# Substitutions in a minibinder against a bacterial DUF2188 domain-containing protein

Target sequence, possibly one domain of the protein: MSELTSQKRDHLKDSDFAYIDKRGERHLPIHDAQHVRGAAARFNQTQFGSQQEKLDAARRIKSAALKQGVALDKDDEVMKLTEEG

Starting minibinder, 92 residues: MKKENVQALLDYLDSKSLEELAAIGASQKKLKKFFEFLDEYVMDPDDPEQSEKIADYAMDTLIAMADPEAGGLTPAEYLEEYKSYLREIKNQ

In silico complex, binder last:
Amino acid sequence: MSELTSQKRDHLKDSDFAYIDKRGERHLPIHDAQHVRGAAARFNQTQFGSQQEKLDAARRIKSAALKQGVALDKDDEVMKLTEEG
Amino acid sequence: MKKENVQALLDYLDSKSLEELAAIGASQKKLKKFFEFLDEYVMDPDDPEQSEKIADYAMDTLIAMADPEAGGLTPAEYLEEYKSYLREIKNQ
Repeated sequence: MSELTSQKRDHLKDSDFAYIDKRGERHLPIHDAQHVRGAAARFNQTQFGSQQEKLDAARRIKSAALKQGVALDKDDEVMKLTEEG
Repeated sequence: MKKENVQALLDYLDSKSLEELAAIGASQKKLKKFFEFLDEYVMDPDDPEQSEKIADYAMDTLIAMADPEAGGLTPAEYLEEYKSYLREIKNQ
């Protein structure tokens, strides 16, 4: 395990993640533009504990993208879920 | 965690140049394809916790390789740290 990678995530707040599971594990970091893109790219492979948590994560990713000026692909599941809701 | 799944990821990383890997980290479309590869060949349904950590670290590595000035290591050094992590998992 690289200490540098662990240290970088240890400084992040819970709000820097789109999804925190019931065990407290933090998923889909969205703290900078590149990670917002990564979170959108990984969204379909993420196992959410409920549909509501999935919708909440999609909304957080879209909100972070807007704040950071990141254009997400309109065909992304994140965009589809937040466009309908 | 199945050793063959970890080896599949090591082989994938060895099949790409540093420039190709950095390009993945810079592109949402390429990251999407990378995560599809992980889901099909690397993720182990019998060890979802380790699989998730492998994918998290892979994403961070590829992003750091695309923007190395932010992290203080070269792209090659980021990649080698990640490969060392994968080799440790194989030896568990």

All structures and binding outcomes here are computed predictions, not measurements.

## The site

The site is mostly helical, and the binder meets it chiefly with helices 3 and 4. Helix 3 lies against the target's Ala41, Arg42 and Gln45 and reaches its Asp76. Helix 4 offers acidic side chains to target Arg9 and Arg42, and nonpolar ones to target Pro29, Gln34, His35 and Gly38.

## Q28R and L31I

The mutant carrying Q28R and L31I is predicted to bind far worse than the starting design. In helix 3, the binder's Gln28 rests on target Ala41 and hydrogen-bonds to target Asp76, while its Leu31 grazes target Gly38 and Ala41. The mutant cannot be placed reliably. Arginine might seem a natural partner for Asp76, but its length, or isoleucine's branching near the backbone, may spoil the fit.

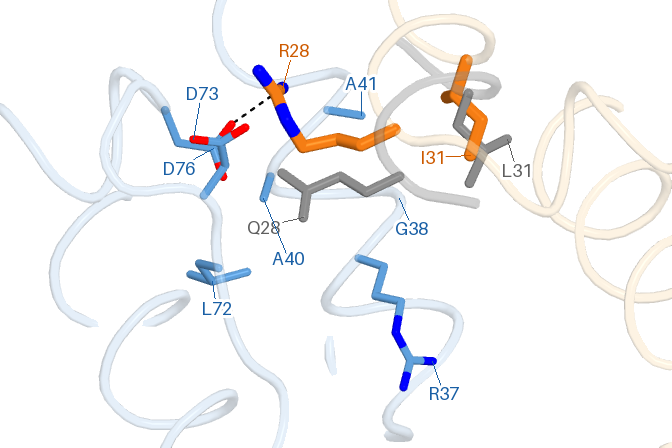
Q28R and L31I, with old side chains gray, new ones orange, and target residues including Gly38, Ala41 and Asp76 blue. In every panel, a dashed line is a polar contact in that particular model; the description keeps to bonds found in a majority of the models.

## D39N and Y57E

D39N with Y57E is strongly disfavored by the calculation. Originally, binder Asp39 in helix 3 contacts target Gln45, and binder Tyr57 in helix 4 covers target Ser2 and Thr5. One substitution removes a charge and the other trades a ring for a charge. No dependable complex emerges, and either could be responsible.

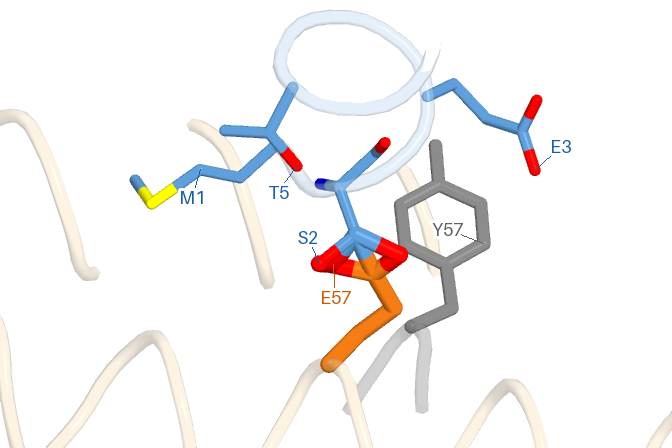
Y57E beside target Met1, Ser2, Glu3 and Thr5.

## F35A and E52K

Together, F35A and E52K come out behind in the prediction. The binder's Phe35 in helix 3 lies against target Ala41 and Arg42, and its Glu52 in helix 4 hydrogen-bonds to target His27 and, through a backbone contact, Arg42. The new arrangement is uncertain, but losing the ring and bringing a positive charge near arginine are both plausible costs.

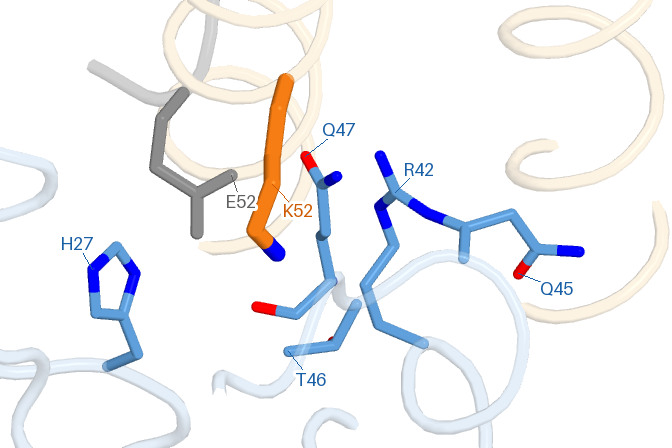
E52K with target His27, Arg42 and Gln45.

## A55E and L73Y

Predicted binding is essentially unchanged by A55E and L73Y. Binder Ala55 in helix 4 only brushes target Arg42, whereas glutamate forms a salt bridge with it. At loop position 73, tyrosine reaches target Leu4 where leucine had no lasting contact, and binder Tyr78 and Glu81 join it there. The extra contacts bring no net advantage, so neither substitution is kept.

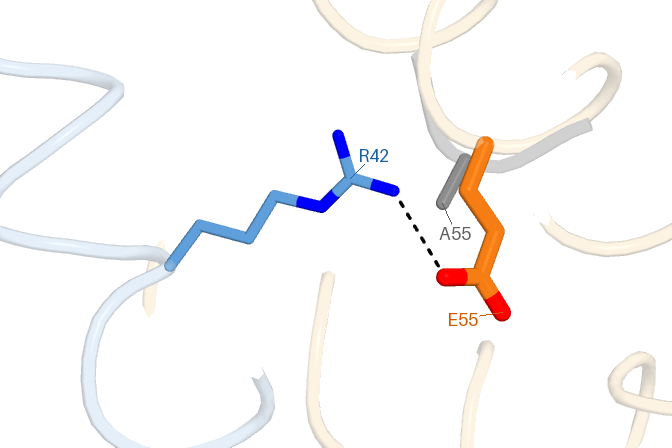
A55E next to target Arg42.

## L31V and E88G

The L31V and E88G mutant is far inferior to the start by the score. Binder Leu31 only skims the target, and Glu88 in helix 5 has no stable contact, so the original contacts explain little, and the mutant's are unresolved. Valine and glycine both suit helices less well than the residues they replace, which suggests a cost to the binder's own fold.

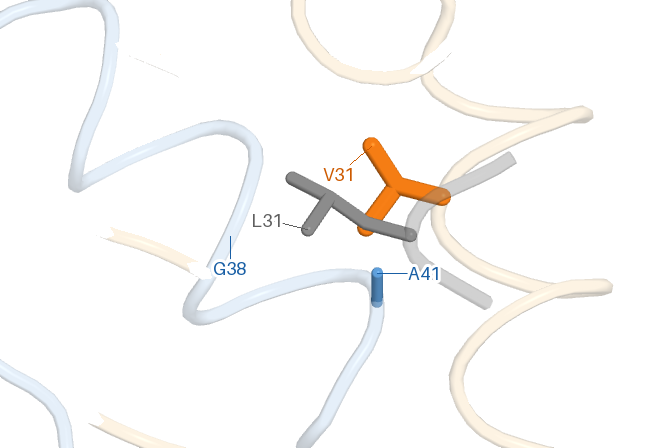
L31V opposite target Gly38 and Ala41.

## A55D and E88W

With A55D and E88W, predicted binding is weaker. Binder position 55 borders target Arg42, position 88 has no steady partner, and the mutant has no trustworthy placement. Since glutamate is tolerated at 55, charge alone is an unlikely cause. Aspartate's shorter reach or lower helix propensity may matter, as may the bulky tryptophan.

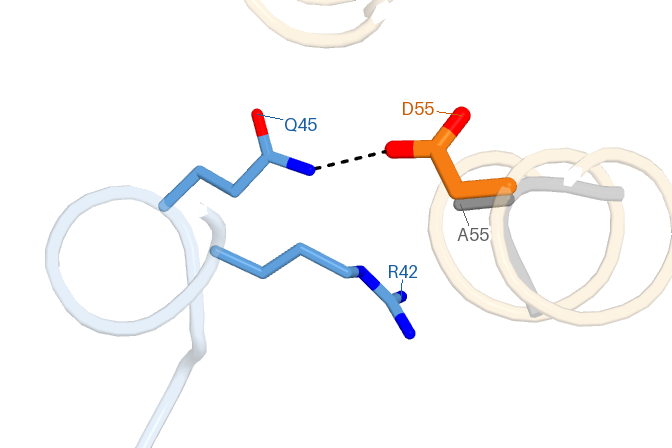
A55D near target Arg42 and Gln45.

## F35N and E81Y

F35N plus E81Y falls far behind the start in the prediction. Asparagine replaces the binder ring that covers target Ala41 and Arg42, while tyrosine replaces a helix 5 glutamate that scarcely reaches target Leu4. No clear binding mode remains. A second setback on removing Phe35 suggests that its ring matters, though neither mutant isolates it.

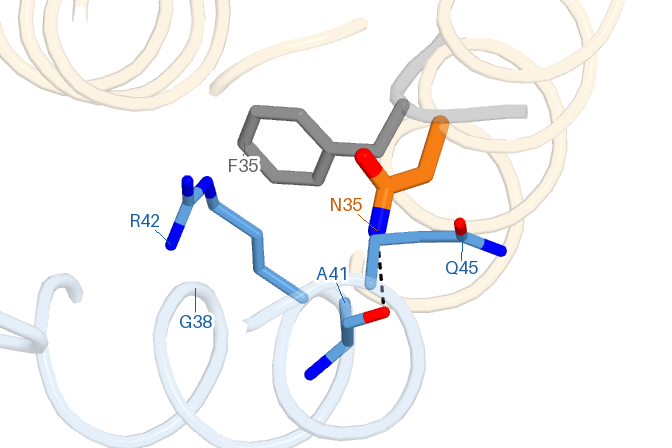
F35N facing target Gly38, Ala41, Arg42 and Gln45.

## E52Y and D56E

The calculation disfavors E52Y combined with D56E. Binder Glu52 normally bonds to target His27 and Arg42, and Asp56, a turn along helix 4, forms salt bridges with target Arg9 and Arg42. The mutant's contacts cannot be assigned. Tyrosine removes an acid from this basic patch, and the longer glutamate may fit less well between the arginines.

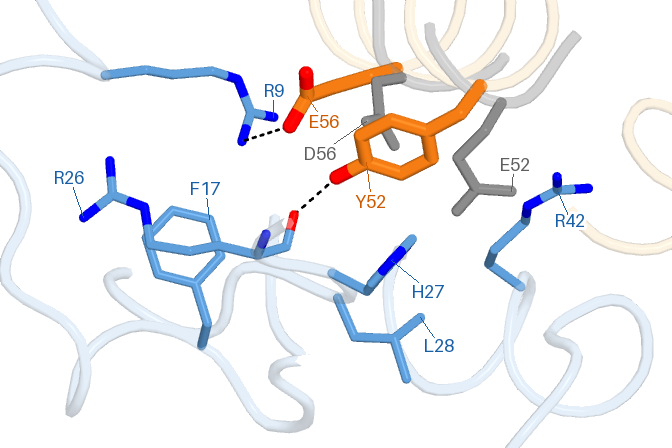
E52Y and D56E among target residues including Arg9, His27 and Arg42.

## Y57E and D60E

The mutant with Y57E and D60E is predicted to bind far better than the start. Binder Glu57 still touches target Thr5, as tyrosine did, and adds a hydrogen bond to it. Also in helix 4, Glu60 retains aspartate's salt bridge to target Arg9 and hydrogen bond to His35, and now nestles against the target's Thr5 and His35. The salt bridge from binder Lys32 to target Asp76 is lost.

Y57E also appears in the disfavored pair with D39N, so either D39N does the damage there or Glu57 needs Glu60 beside it. Both Y57E and D60E are carried forward in the best design so far.

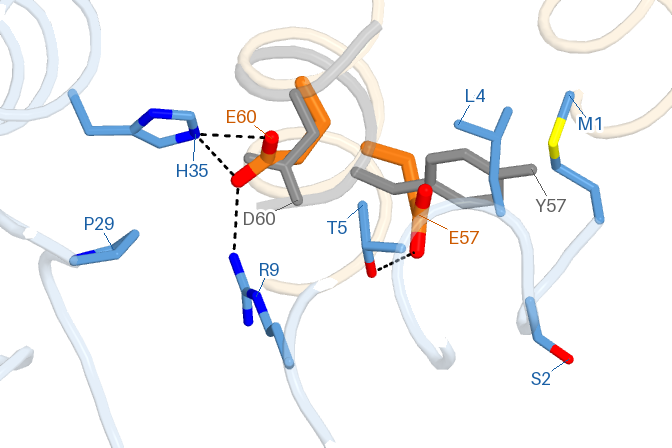
D60E and Y57E with target Thr5, Arg9, His35 and their neighbors.

## D39L and D56N

Adding D39L and D56N makes predicted binding much weaker. Binder Leu39 preserves the contact with target Gln45, but Asn56 loses aspartate's salt bridge to target Arg42 and hardly touches it. Binder Phe35 shifts from target Ala41 to Gln45, binder Met59 shifts from target Pro29 to Arg42, and binder Glu52 loses its backbone hydrogen bond. Neutralizing position 56 is the likelier cause, although leucine may contribute.

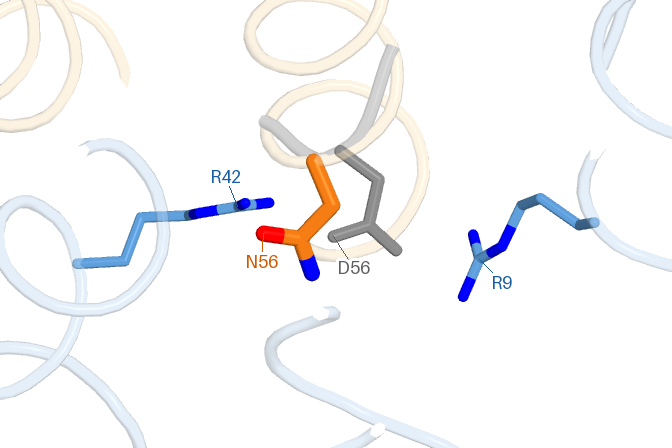
D56N with target Arg9 and Arg42.

## D67T and A70E

D67T and A70E come out far ahead of the best design so far in the prediction. Neither of these binder loop positions previously held a steady contact. Thr67 now leans on target Gln34, while Glu70 still has no regular partner. Elsewhere, binder Glu69 gains a salt bridge to target Lys8 and binder Glu60 settles against target Leu4 and Arg9, although the bond from binder Glu52 to target His27 disappears.

The loop may sit more favorably, but the credit cannot be divided. Both substitutions join Y57E and D60E.

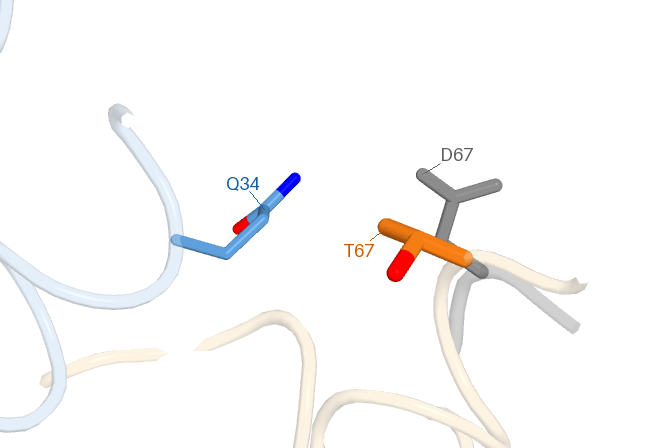
D67T beside target Gln34.

## I63L and P75E

I63L with P75E is inferior by the score to the best design so far. In helix 4, Leu63 touches target Gln34 and His35 as isoleucine does, adding a backbone hydrogen bond to Gln34. Position 75 in helix 5 stays out of steady contact. Binder Glu52 regains target His27, but binder Gln28 loses target Arg37 and Ala40, and binder Glu60 loses target Leu4. Either substitution may shift how the helices sit.

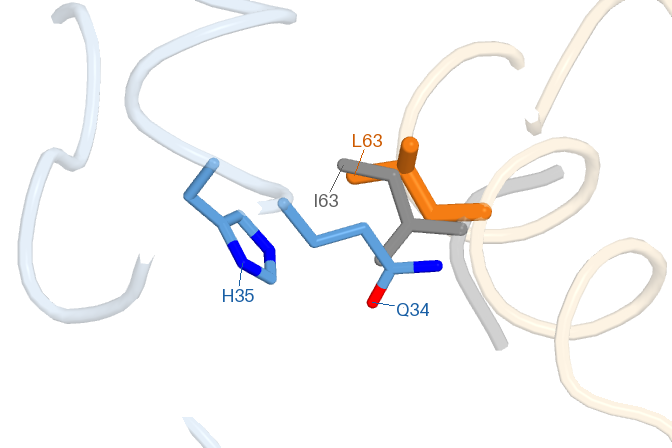
I63L against target Gln34 and His35.

## D39G and E49P

The pair D39G and E49P is heavily disfavored by the calculation. It removes the binder side chain touching target Gln45 and the helix 4 glutamate that pairs with target Arg23, leaving no credible complex. Glycine and proline can also destabilize helices, so the cost may involve both contacts and folding.

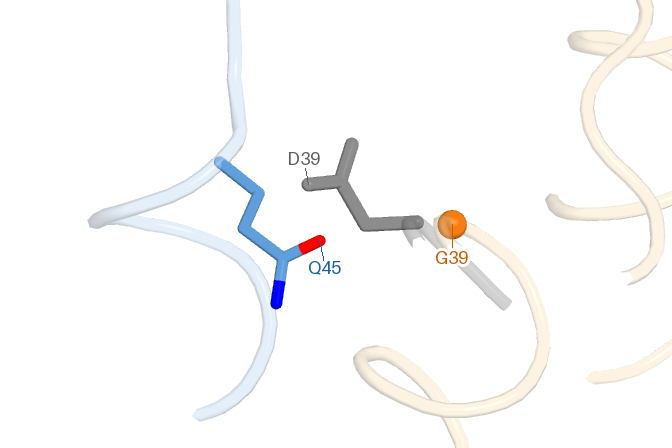
D39G near target Gln45.

## F35Y and E60D

Predicted binding is far weaker with F35Y and E60D. Binder Glu60 had been touching target Leu4, Thr5, Lys8, Arg9 and His35, and the mutant's position is uncertain. The shorter aspartate probably gives up some of that packing, while tyrosine's hydroxyl may be awkward where binder Phe35 meets target Ala41 and Arg42.

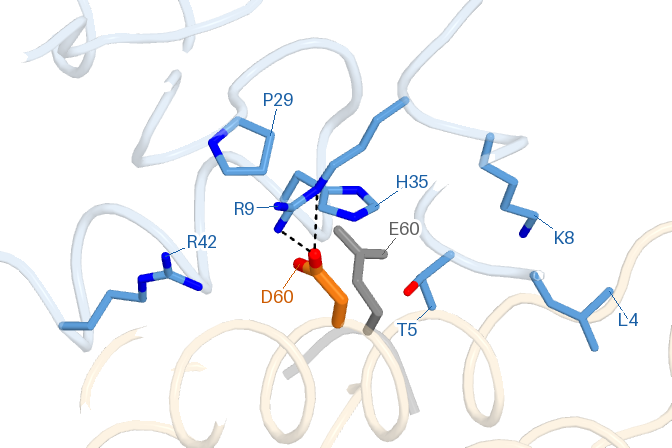
E60D amid target residues including Leu4, Thr5, Lys8, Arg9 and His35.

## A26Q and E81H

A26Q and E81H come out about level with the best design so far in the prediction. In helix 2, Gln26 grazes target Gln34 and Arg37 just as alanine does. Binder position 81 goes from brushing target Met1 to resting on target Leu4. Hydrogen bonds form from binder Glu57 to target Ser2 and from binder Tyr78 to target Lys8, but the binder loses its Glu69 salt bridge and some packing by Glu57 and Glu60. These changes appear to cancel, and the pair is not kept.

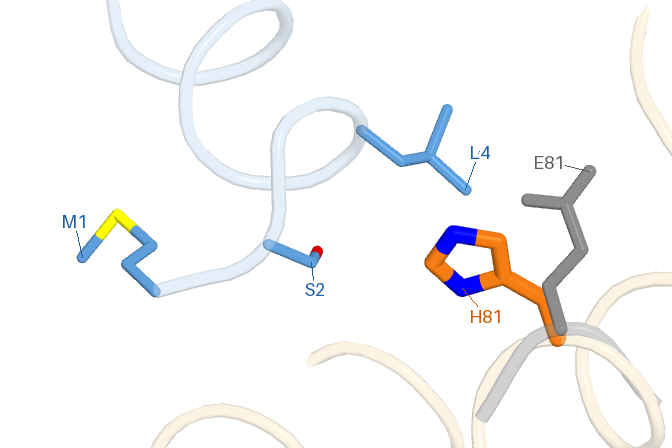
E81H with target Met1, Ser2 and Leu4.

## A55D and T61F

The A55D and T61F mutant is predicted to bind worse. Before and after, these helix 4 positions only skim target Arg42 and Leu4, respectively. Binder Glu52 exchanges its bonds with target Arg42 for one with His27, binder Met59 meets Arg42, and binder Phe35 leaves target Ala41. Both mutants containing A55D fall behind, which casts suspicion on aspartate without isolating it.

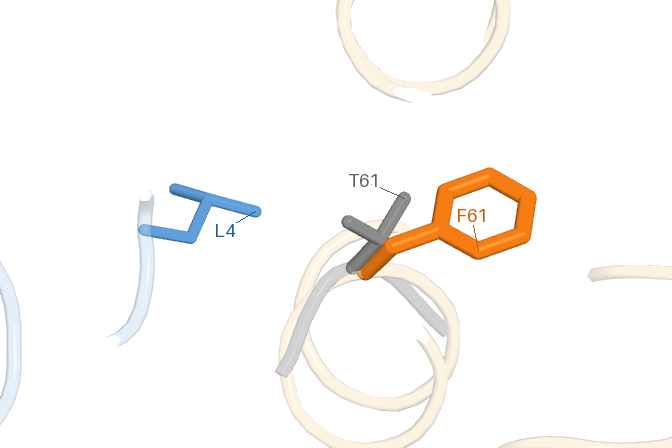
T61F beside target Leu4.

## The resulting design

The best design overall carries Y57E, D60E, D67T and A70E. It is predicted to bind far better than the start, with a confidently modelled interface.

Its sequence: MKKENVQALLDYLDSKSLEELAAIGASQKKLKKFFEFLDEYVMDPDDPEQSEKIADEAMETLIAMATPEEGGLTPAEYLEEYKSYLREIKNQ

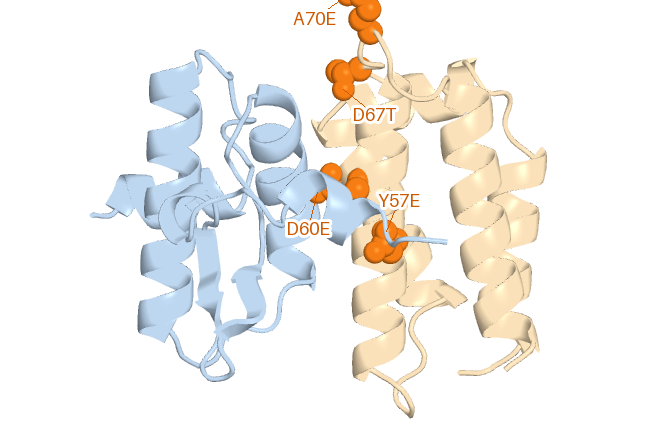
The whole final complex, with the target pale blue, the binder pale orange and the side chains that differ from the start as orange spheres.

## What this target wants from a binder

The predictions favor an acidic face on helix 4: Glu49 for target Arg23, Glu52 and Asp56 for target Arg42, and Asp56 and Glu60 for target Arg9. Reach seems to matter alongside charge, with aspartate retained at 56 and glutamates at 57 and 60 jointly favored beside target Thr5. In the following loop, Thr67 and Glu70 are favored together, with threonine meeting target Gln34 and binder Glu69 pairing with target Lys8.

Nonpolar packing comes from the binder's Phe35 on target Ala41 and Arg42, its Met59 on target Pro29 and Gly38, and its Ile63 on target Gln34 and His35. The favored designs also retain Gln28, Leu31 and Asp39 in helix 3.

Because substitutions come in pairs, individual warnings are inferences. The predictions argue against replacing Phe35, removing the acids at 39, 49, 52 or 56, placing aspartate at 55, shortening Glu60, or introducing glycine or proline into helices. They also show that an added contact need not help: a mutant can gain a salt bridge and still be predicted to bind no better.